Scientist: The target is a CoA-binding protein from Bacteroidota: MEKTTLVLGASPKPDRFAYKAVRSLQRRSIPVIAIGRKDYDLEGIKIRKGKPGDIGPVHTVTLFLNPKNQEEYYDYILSLEPARIIFNPGTWNPAFAEIASKQGIQIVNDCMLIMLNNGKF

The starting antibody Fv is: VH: EVQLQQSGPELVKPGASVKMSCKASGYIFTSDSMHWNKQSHGKSLEWIGYINPNTGEKGYNHKFKGKATLTVDKSSSTAYMDVRTLTSEDSAVYYCGRRRRLKEFYWGQGTTLTVSS VL: DVLMTQTPLSLPVSLGDQASISCRSSQTTLFKAFSWLLEWYLQKPGQSPKLLIYKVSNRFSGVPDRFSGSGSGTDFTLKISRVEAEDLGVYYCFQPGPSTNTFGGGTKLEIK

A model of the two together, with the target as the first chain:
Amino acid sequence: MEKTTLVLGASPKPDRFAYKAVRSLQRRSIPVIAIGRKDYDLEGIKIRKGKPGDIGPVHTVTLFLNPKNQEEYYDYILSLEPARIIFNPGTWNPAFAEIASKQGIQIVNDCMLIMLNNGKF
Amino acid sequence: EVQLQQSGPELVKPGASVKMSCKASGYIFTSDSMHWNKQSHGKSLEWIGYINPNTGEKGYNHKFKGKATLTVDKSSSTAYMDVRTLTSEDSAVYYCGRRRRLKEFYWGQGTTLTVSS
Amino acid sequence: DVLMTQTPLSLPVSLGDQASISCRSSQTTLFKAFSWLLEWYLQKPGQSPKLLIYKVSNRFSGVPDRFSGSGSGTDFTLKISRVEAEDLGVYYCFQPGPSTNTFGGGTKLEIK
């Protein structure tokens, strides 16, 4: 399966790590879906708001939301049945990680940009 | 077809240890978590713990920490549970169960453990 | 940890009756965010438990529509609209949680 990656907490702002994550995935031809606070579709960056039901299979969910803001997405994320969830710095959520791990989802507590640069993604 | 084949019945003395097995087939062993549950005769089920065969991540019900140890052998697609320092309270049927995401949960046939003097 | 209390412990019915089984959790603050993961299982004699309902109200594949789940927070209910002979056995609720997972004490559905 392609490592189609959902960037949850995406930002159109170039100084944000979530923006850099979307760009890094695009440069590597990894299919990316970006969900953030509002719709955005400029200069090769497309971000959808809410919880769209038509995004197809997702292999990896990579989180750029703090634990409090993750709570509204628990059902959405688990219902996507991803193979992997990556908790980027500042997003670690031990309670959610344990729930997901008990369902067979791989839990990664690491920076995805570093993983991409080191060939460990 | 998913199959979880558990090892046969065990009759052991108090103070001993036992290692039960759960051999999986019909799915990708490393893609799903493996859970273990205890059912004492005439009593409800108790969750013991889980192990993720891909990452080695595991967690235990606090009642079973130090009592049960979960391991896997990826090459044989087999999960194991070691139960140590056996007492009569450990007599039960023990189930392994494959958990895939929210809605796929398949149980083995159970292993009966009898701890008797 | 979460304690799951099922009532009744035994539920005698006639075939064709409606049956209702309750599950109540002692739910702590940490578990509150995950109460929506509540599951229901049926165990027939000599068999392993089988999943009936996941996420409170979703029927697992192959489960007849006479089974329905409902509830929220700490209180959950399994209903069987018309009991059939194949429905007899022990029903368990099950609460996944961040530190442990907890089964209810069970409810035996049996013929009067």

Where do they meet?

Colleague: At two target helices, one bearing Y74, D75 and L78, the other spanning A95 to Q103, and at neighbouring residues such as E81, G104 and I105. Target residues have no prefix, while H: and L: mark the antibody's heavy and light chains, each numbered sequentially. All structures and binding effects here are computed, not measured.

Scientist: Is the variant with H:S31T and H:S33L predicted to bind more strongly?

Colleague: No, it appears to bind far more weakly. In CDR-H1, H:S31 grazes G104 and H:S33 hydrogen-bonds to the K102 backbone. The variant cannot be placed reliably. Leucine may be too bulky here, though the two mutations are not separated.

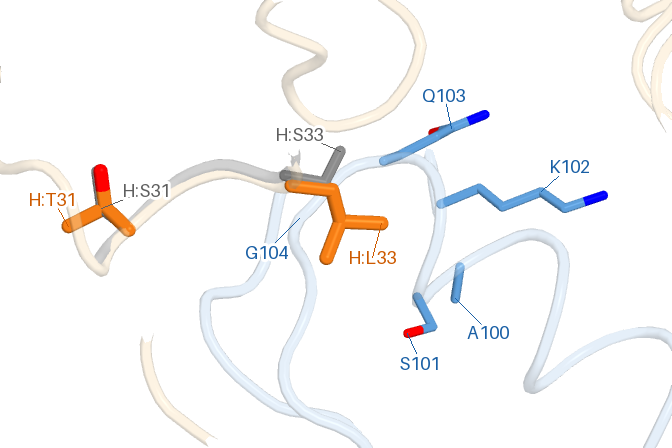
H:S31T and H:S33L are overlaid on the earlier pose near K102 and G104, with old side chains gray, new ones orange and target residues blue. Each close-up shows one of several predicted models, with close polar atoms joined by dashes; the text goes by what most predictions agree on, which may be fewer bonds.

Scientist: Is the effect of H:S33A with L:P96L on affinity positive, negative, or null?

Colleague: Positive, as modelled, so this becomes the template, the best design so far, on which the next step builds. H:A33 trades serine's hydrogen bond for packing against K102 and Q103. In CDR-L3, proline only brushes I99, whereas L:L96 rests against I99 and K102. H:N52 also gains a hydrogen bond to the I105 backbone. A snugger fit may explain the gain, but either mutation could be responsible.

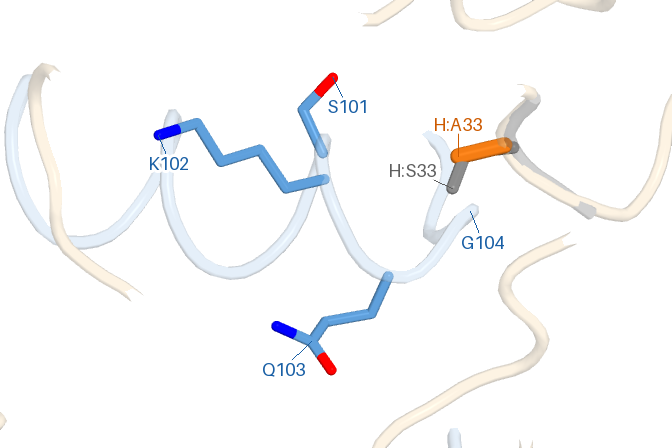
H:S33A is shown beside K102 and Q103.

Scientist: Does L:W36M with L:K55R improve binding?

Colleague: No, it is a predicted regression. Methionine still touches Y74 and D75, and arginine keeps the salt bridge to D75. L:L37 picks up L78, while H:Y50 loses E98. Such similar contacts do not readily explain the drop.

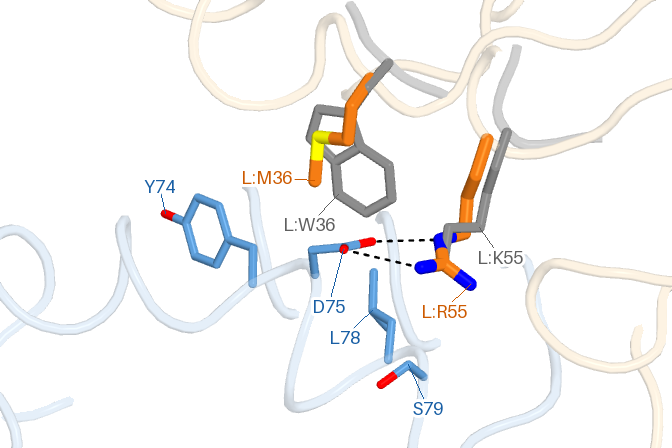
L:W36M and L:K55R are shown with Y74, D75, L78 and S79.

Scientist: Should I prioritize L:F34T when choosing binders to make?

Colleague: No, predicted binding falls. This CDR-L1 phenylalanine bridges both helices through Y74, A95, F96 and I99, and threonine keeps no lasting contact. L:F31 now meets Y74 and I99, but L:W36 loses Y74 and H:R101 loses I105. A small polar side chain probably cannot cover this hydrophobic patch.

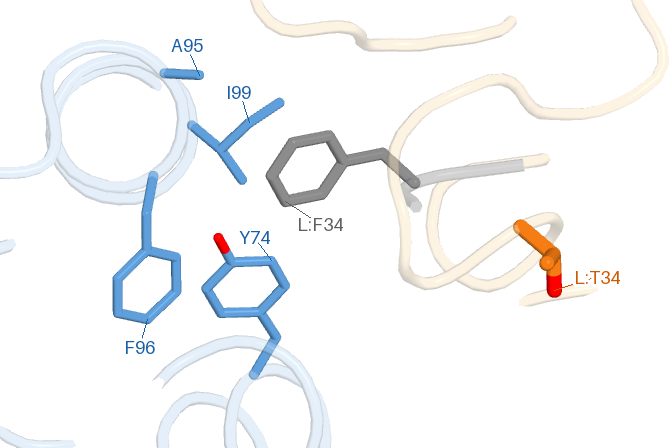
L:F34T is shown with Y74, A95, F96 and I99.

Scientist: Is H:R101Y predicted to bind more strongly?

Colleague: No, far more weakly. The CDR-H3 arginine lies along E81 and I105 and hydrogen-bonds to the backbones of P82 and Q103. With tyrosine, no dependable binding arrangement emerges. A broad, rigid ring may fit poorly against this polar stretch of backbone.

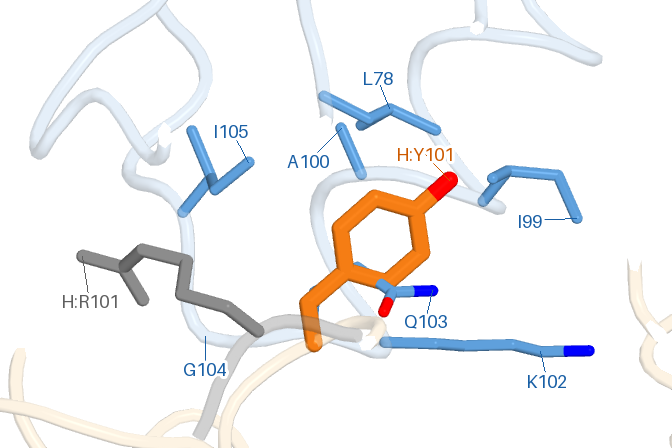
H:R101Y is overlaid on the earlier pose near Q103, G104 and I105.

Scientist: What is the effect of L:S99G on affinity?

Colleague: Positive in the prediction, and it joins the template. Serine only skims K102, while glycine's backbone hydrogen-bonds to E98 and K102. Glycine allows backbone angles that other residues disfavor, which may let CDR-L3 turn toward the helix. H:Y50 loses E98 and L:L96 loses I99, apparently an affordable price.

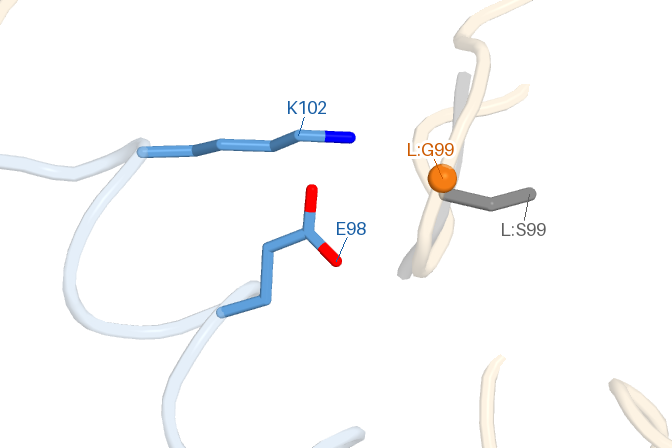
L:S99G is shown with E98 and K102.

Scientist: Does H:A33R with L:G99P represent an improvement?

Colleague: No, a large computed regression. The template has alanine against K102 and glycine bonded to E98 and K102, but the variant's placement is uncertain. Arginine may crowd the site and repel K102, while proline stiffens the backbone and removes its amide hydrogen. Either could do the damage.

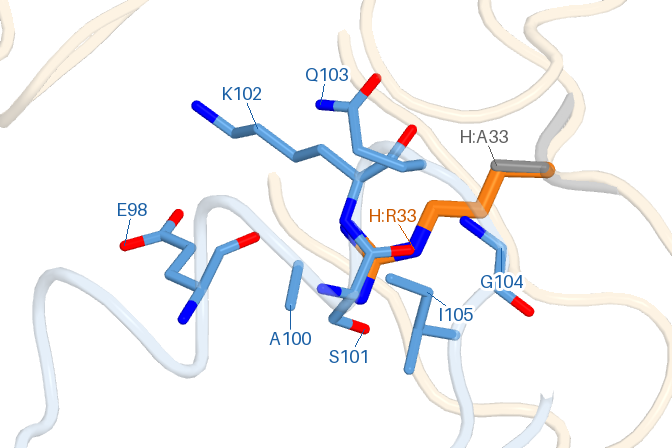
H:A33R is overlaid on the earlier pose near S101, K102 and Q103.

Scientist: Should I prioritize H:H35Q with H:N52S?

Colleague: No, binding is expected to fall. Glutamine keeps histidine's hydrogen bond to the K102 backbone but loses the packing against that residue. In CDR-H2, serine gives up asparagine's light contact with S101, G104 and I105. Together they may loosen the fit around the helix end.

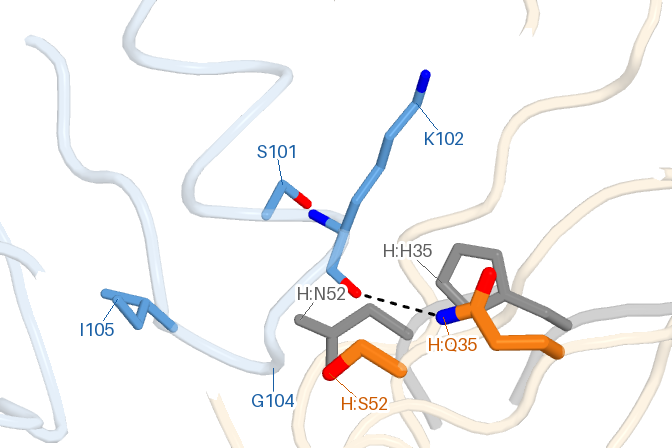
H:H35Q and H:N52S are shown with S101, K102, G104 and I105.

Scientist: Is H:R99P with L:P98V predicted to bind more strongly?

Colleague: No, it appears much weaker. Proline still meets Q103, and valine still meets A95 and I99. Elsewhere, H:N52 replaces H:Y50 in bonding to S101, and H:L102 bonds to E81, while H:R101 loses its E81 packing and its backbone pairing with Q103. Adding one proline and removing another may reshape the loops.

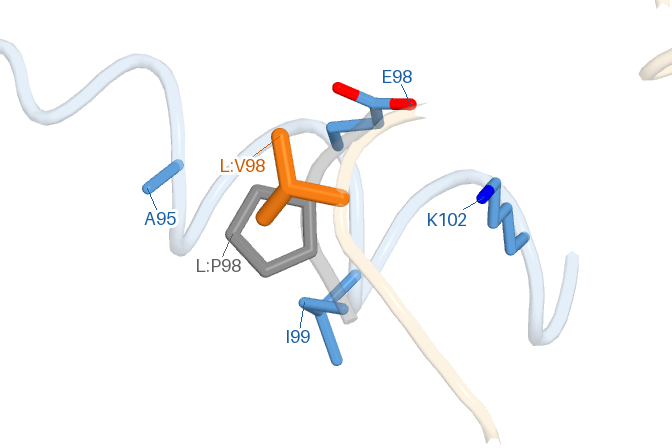
L:P98V is shown with A95 and I99.

Scientist: Is the effect of L:W36L positive, negative, or null?

Colleague: Negative for predicted affinity. The framework tryptophan lies against Y74 and D75, whereas leucine hardly reaches D75. L:F34 also loses A95, and L:K55 its hydrogen bond to S79. This surface seems to suit a broad ring, consistent with the earlier methionine variant.

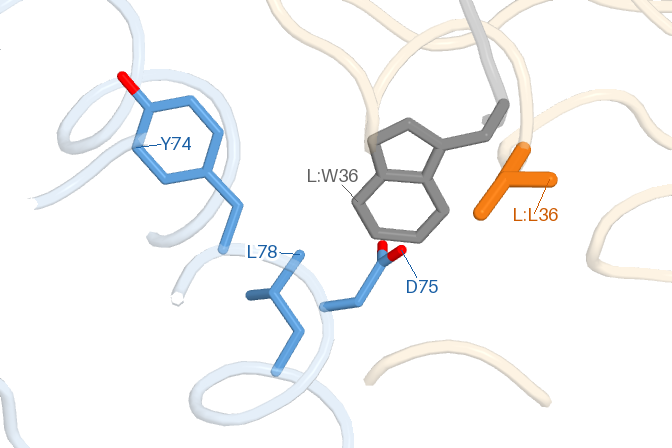
L:W36L is shown with Y74, D75 and L78.

Scientist: Does H:N52D with H:L102Y improve binding?

Colleague: No, a large regression is predicted. Tyrosine keeps leucine's L78 contact and adds packing and a backbone hydrogen bond with Q103. But aspartate loses asparagine's faint contacts, H:R101 leaves I105, and L:G99 no longer bonds to K102. The new charge or the added bulk may disturb the surrounding fit.

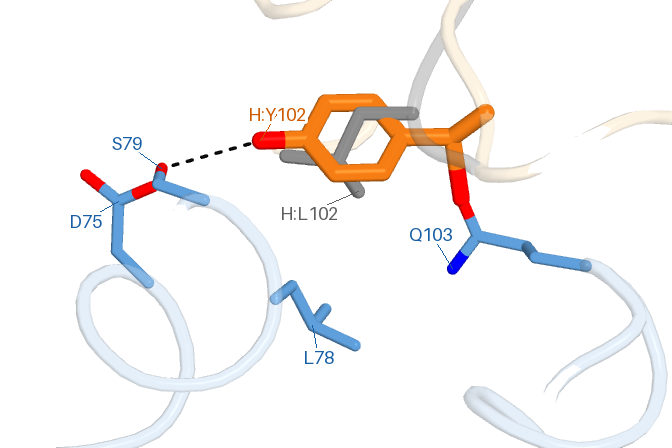
H:L102Y is shown with L78 and Q103.

Scientist: Should I prioritize H:L102M?

Colleague: There is no particular reason to, as predicted binding is about the same, and the template keeps leucine. Methionine retains L78, reaches S79 and Q103, and adds a backbone hydrogen bond to Q103. The cost of ordering a more flexible side chain may offset those gains.

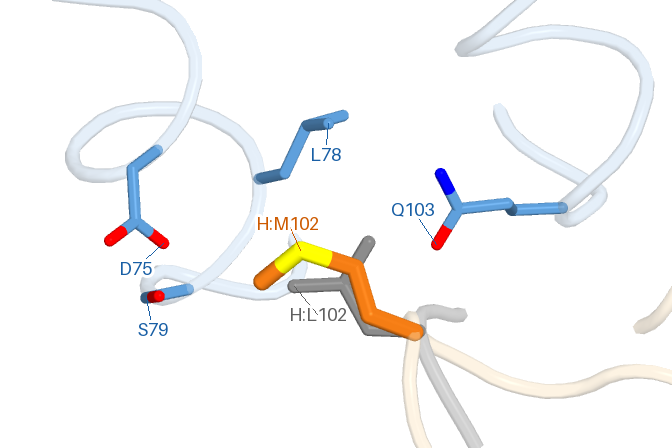
H:L102M is shown with L78, S79 and Q103.

Scientist: Is H:D32Q predicted to bind more strongly?

Colleague: No, it appears comparable and is not kept. Either residue only grazes G104. H:R101 gains a salt bridge to E81 while losing its Q103 hydrogen bonds and I105 contact, changes that may roughly cancel.

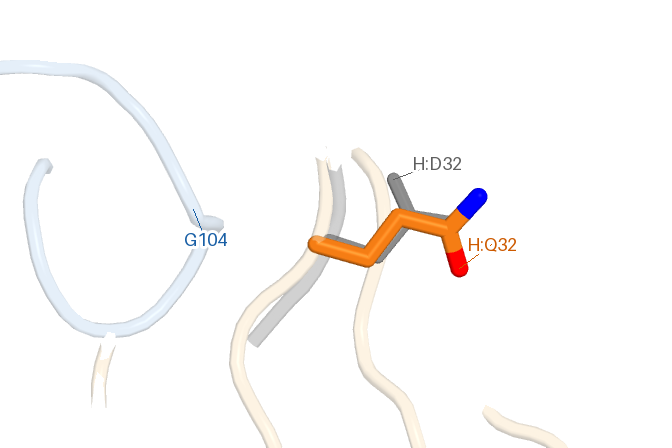
H:D32Q is shown beside G104.

Scientist: What is the effect of H:R101E with H:K103N?

Colleague: Strongly negative, as computed. In the template, H:R101 engages E81, Q103 and I105, and H:K103 sits at the fringe of E81. The variant has no trustworthy placement. Removing two positive charges and adding a negative one near E81 plausibly causes repulsion.

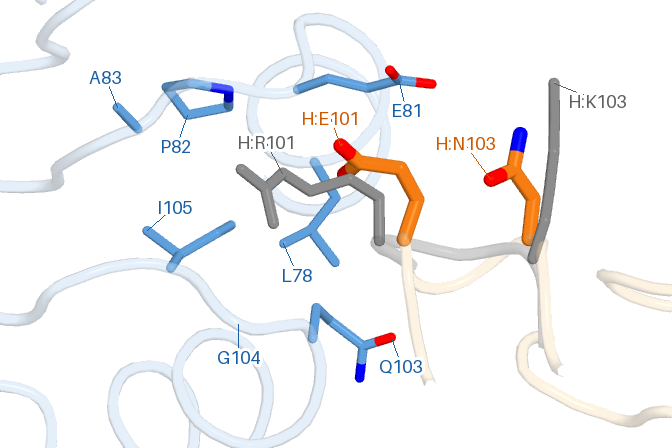
H:R101E and H:K103N are overlaid on the earlier pose near E81, Q103 and I105.

Scientist: Does H:S31D with L:N101D represent an improvement?

Colleague: Yes, a predicted improvement, and both enter the template. L:N101 hydrogen-bonds to K102, and aspartate turns that into a salt bridge while keeping the packing. H:D31, like serine, only brushes G104. The charge pair is the likelier cause, although this step does not isolate it.

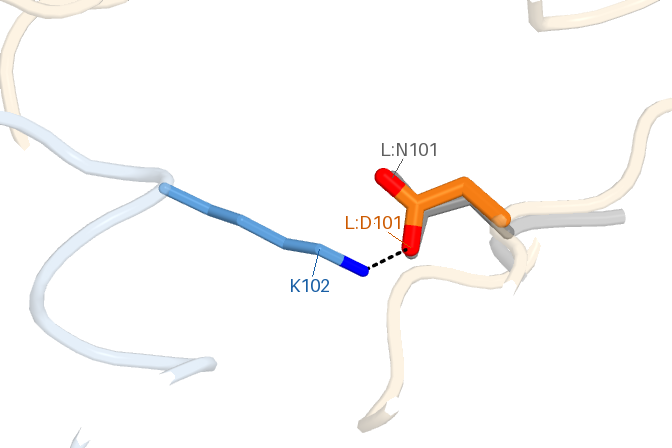
L:N101D is shown beside K102.

Scientist: Should I prioritize H:R101N with L:A33P?

Colleague: Not especially. Modelled binding is about unchanged, so the template stays. Asparagine touches and hydrogen-bonds to E81 but gives up arginine's contacts with P82, Q103, G104 and I105. Proline meets E71 where alanine meets Y74. H:R100 gains a salt bridge to E81 and H:N52 settles against G104, which may compensate. Arginine thus seems replaceable, at least in this combination.

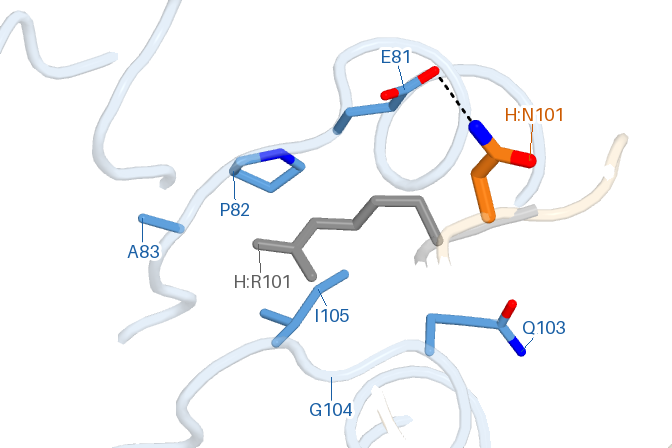
H:R101N is shown with E81, P82, Q103 and I105.

Scientist: Is H:D32A with L:G97L predicted to bind more strongly?

Colleague: No, more weakly. Alanine grazes G104 as aspartate does, and leucine keeps glycine's backbone bond to K102. However, L:G99 loses its own bond to K102, and H:R101 loses I105 and a hydrogen bond to Q103. Replacing glycine may distort CDR-L3, though H:D32A could contribute.

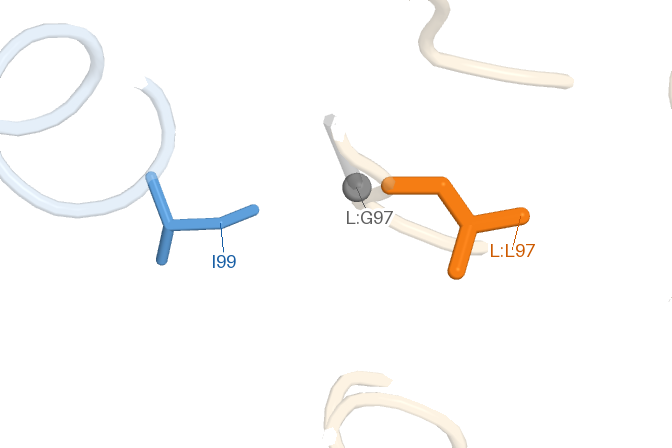
L:G97L is shown beside I99.

Scientist: Which design comes out best overall?

Colleague: The one carrying H:S31D, H:S33A, L:P96L, L:S99G and L:N101D. It is predicted to bind far better than the start, with a confidently modelled interface: VH: EVQLQQSGPELVKPGASVKMSCKASGYIFTDDAMHWNKQSHGKSLEWIGYINPNTGEKGYNHKFKGKATLTVDKSSSTAYMDVRTLTSEDSAVYYCGRRRRLKEFYWGQGTTLTVSS VL: DVLMTQTPLSLPVSLGDQASISCRSSQTTLFKAFSWLLEWYLQKPGQSPKLLIYKVSNRFSGVPDRFSGSGSGTDFTLKISRVEAEDLGVYYCFQLGPGTDTFGGGTKLEIK

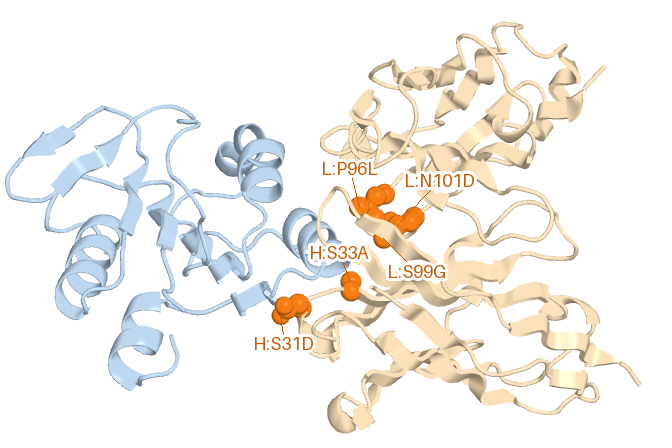
The final complex is shown with the target pale blue, the binder pale orange and side chains that differ from the start as orange spheres.

Scientist: So what does this target want from a binder?

Colleague: The predictions favor a close-fitting pocket around K102. That means a small H:A33, the rings of H:H35, H:W47 and H:Y50, an acidic L:D101, and glycines at L:G97 and L:G99 offering backbone hydrogen bonds. Of the retained mutations, only L:S99G has a predicted benefit established on its own.

They also favor the aromatics L:F34 and L:W36 over the surface around Y74 and I99, leucine or methionine at H:102 against L78, and a polar residue at H:101, with a positive charge available near E81.

They argue against shrinking those aromatics or placing tyrosine at H:101. Less certainly, since these come from paired mutations, they discourage bulk at H:33 or L:97, proline at H:99 or L:99, and negative charge facing E81. Extra contacts at one position are no guarantee of better predicted binding, so judge each mutation by the whole interface.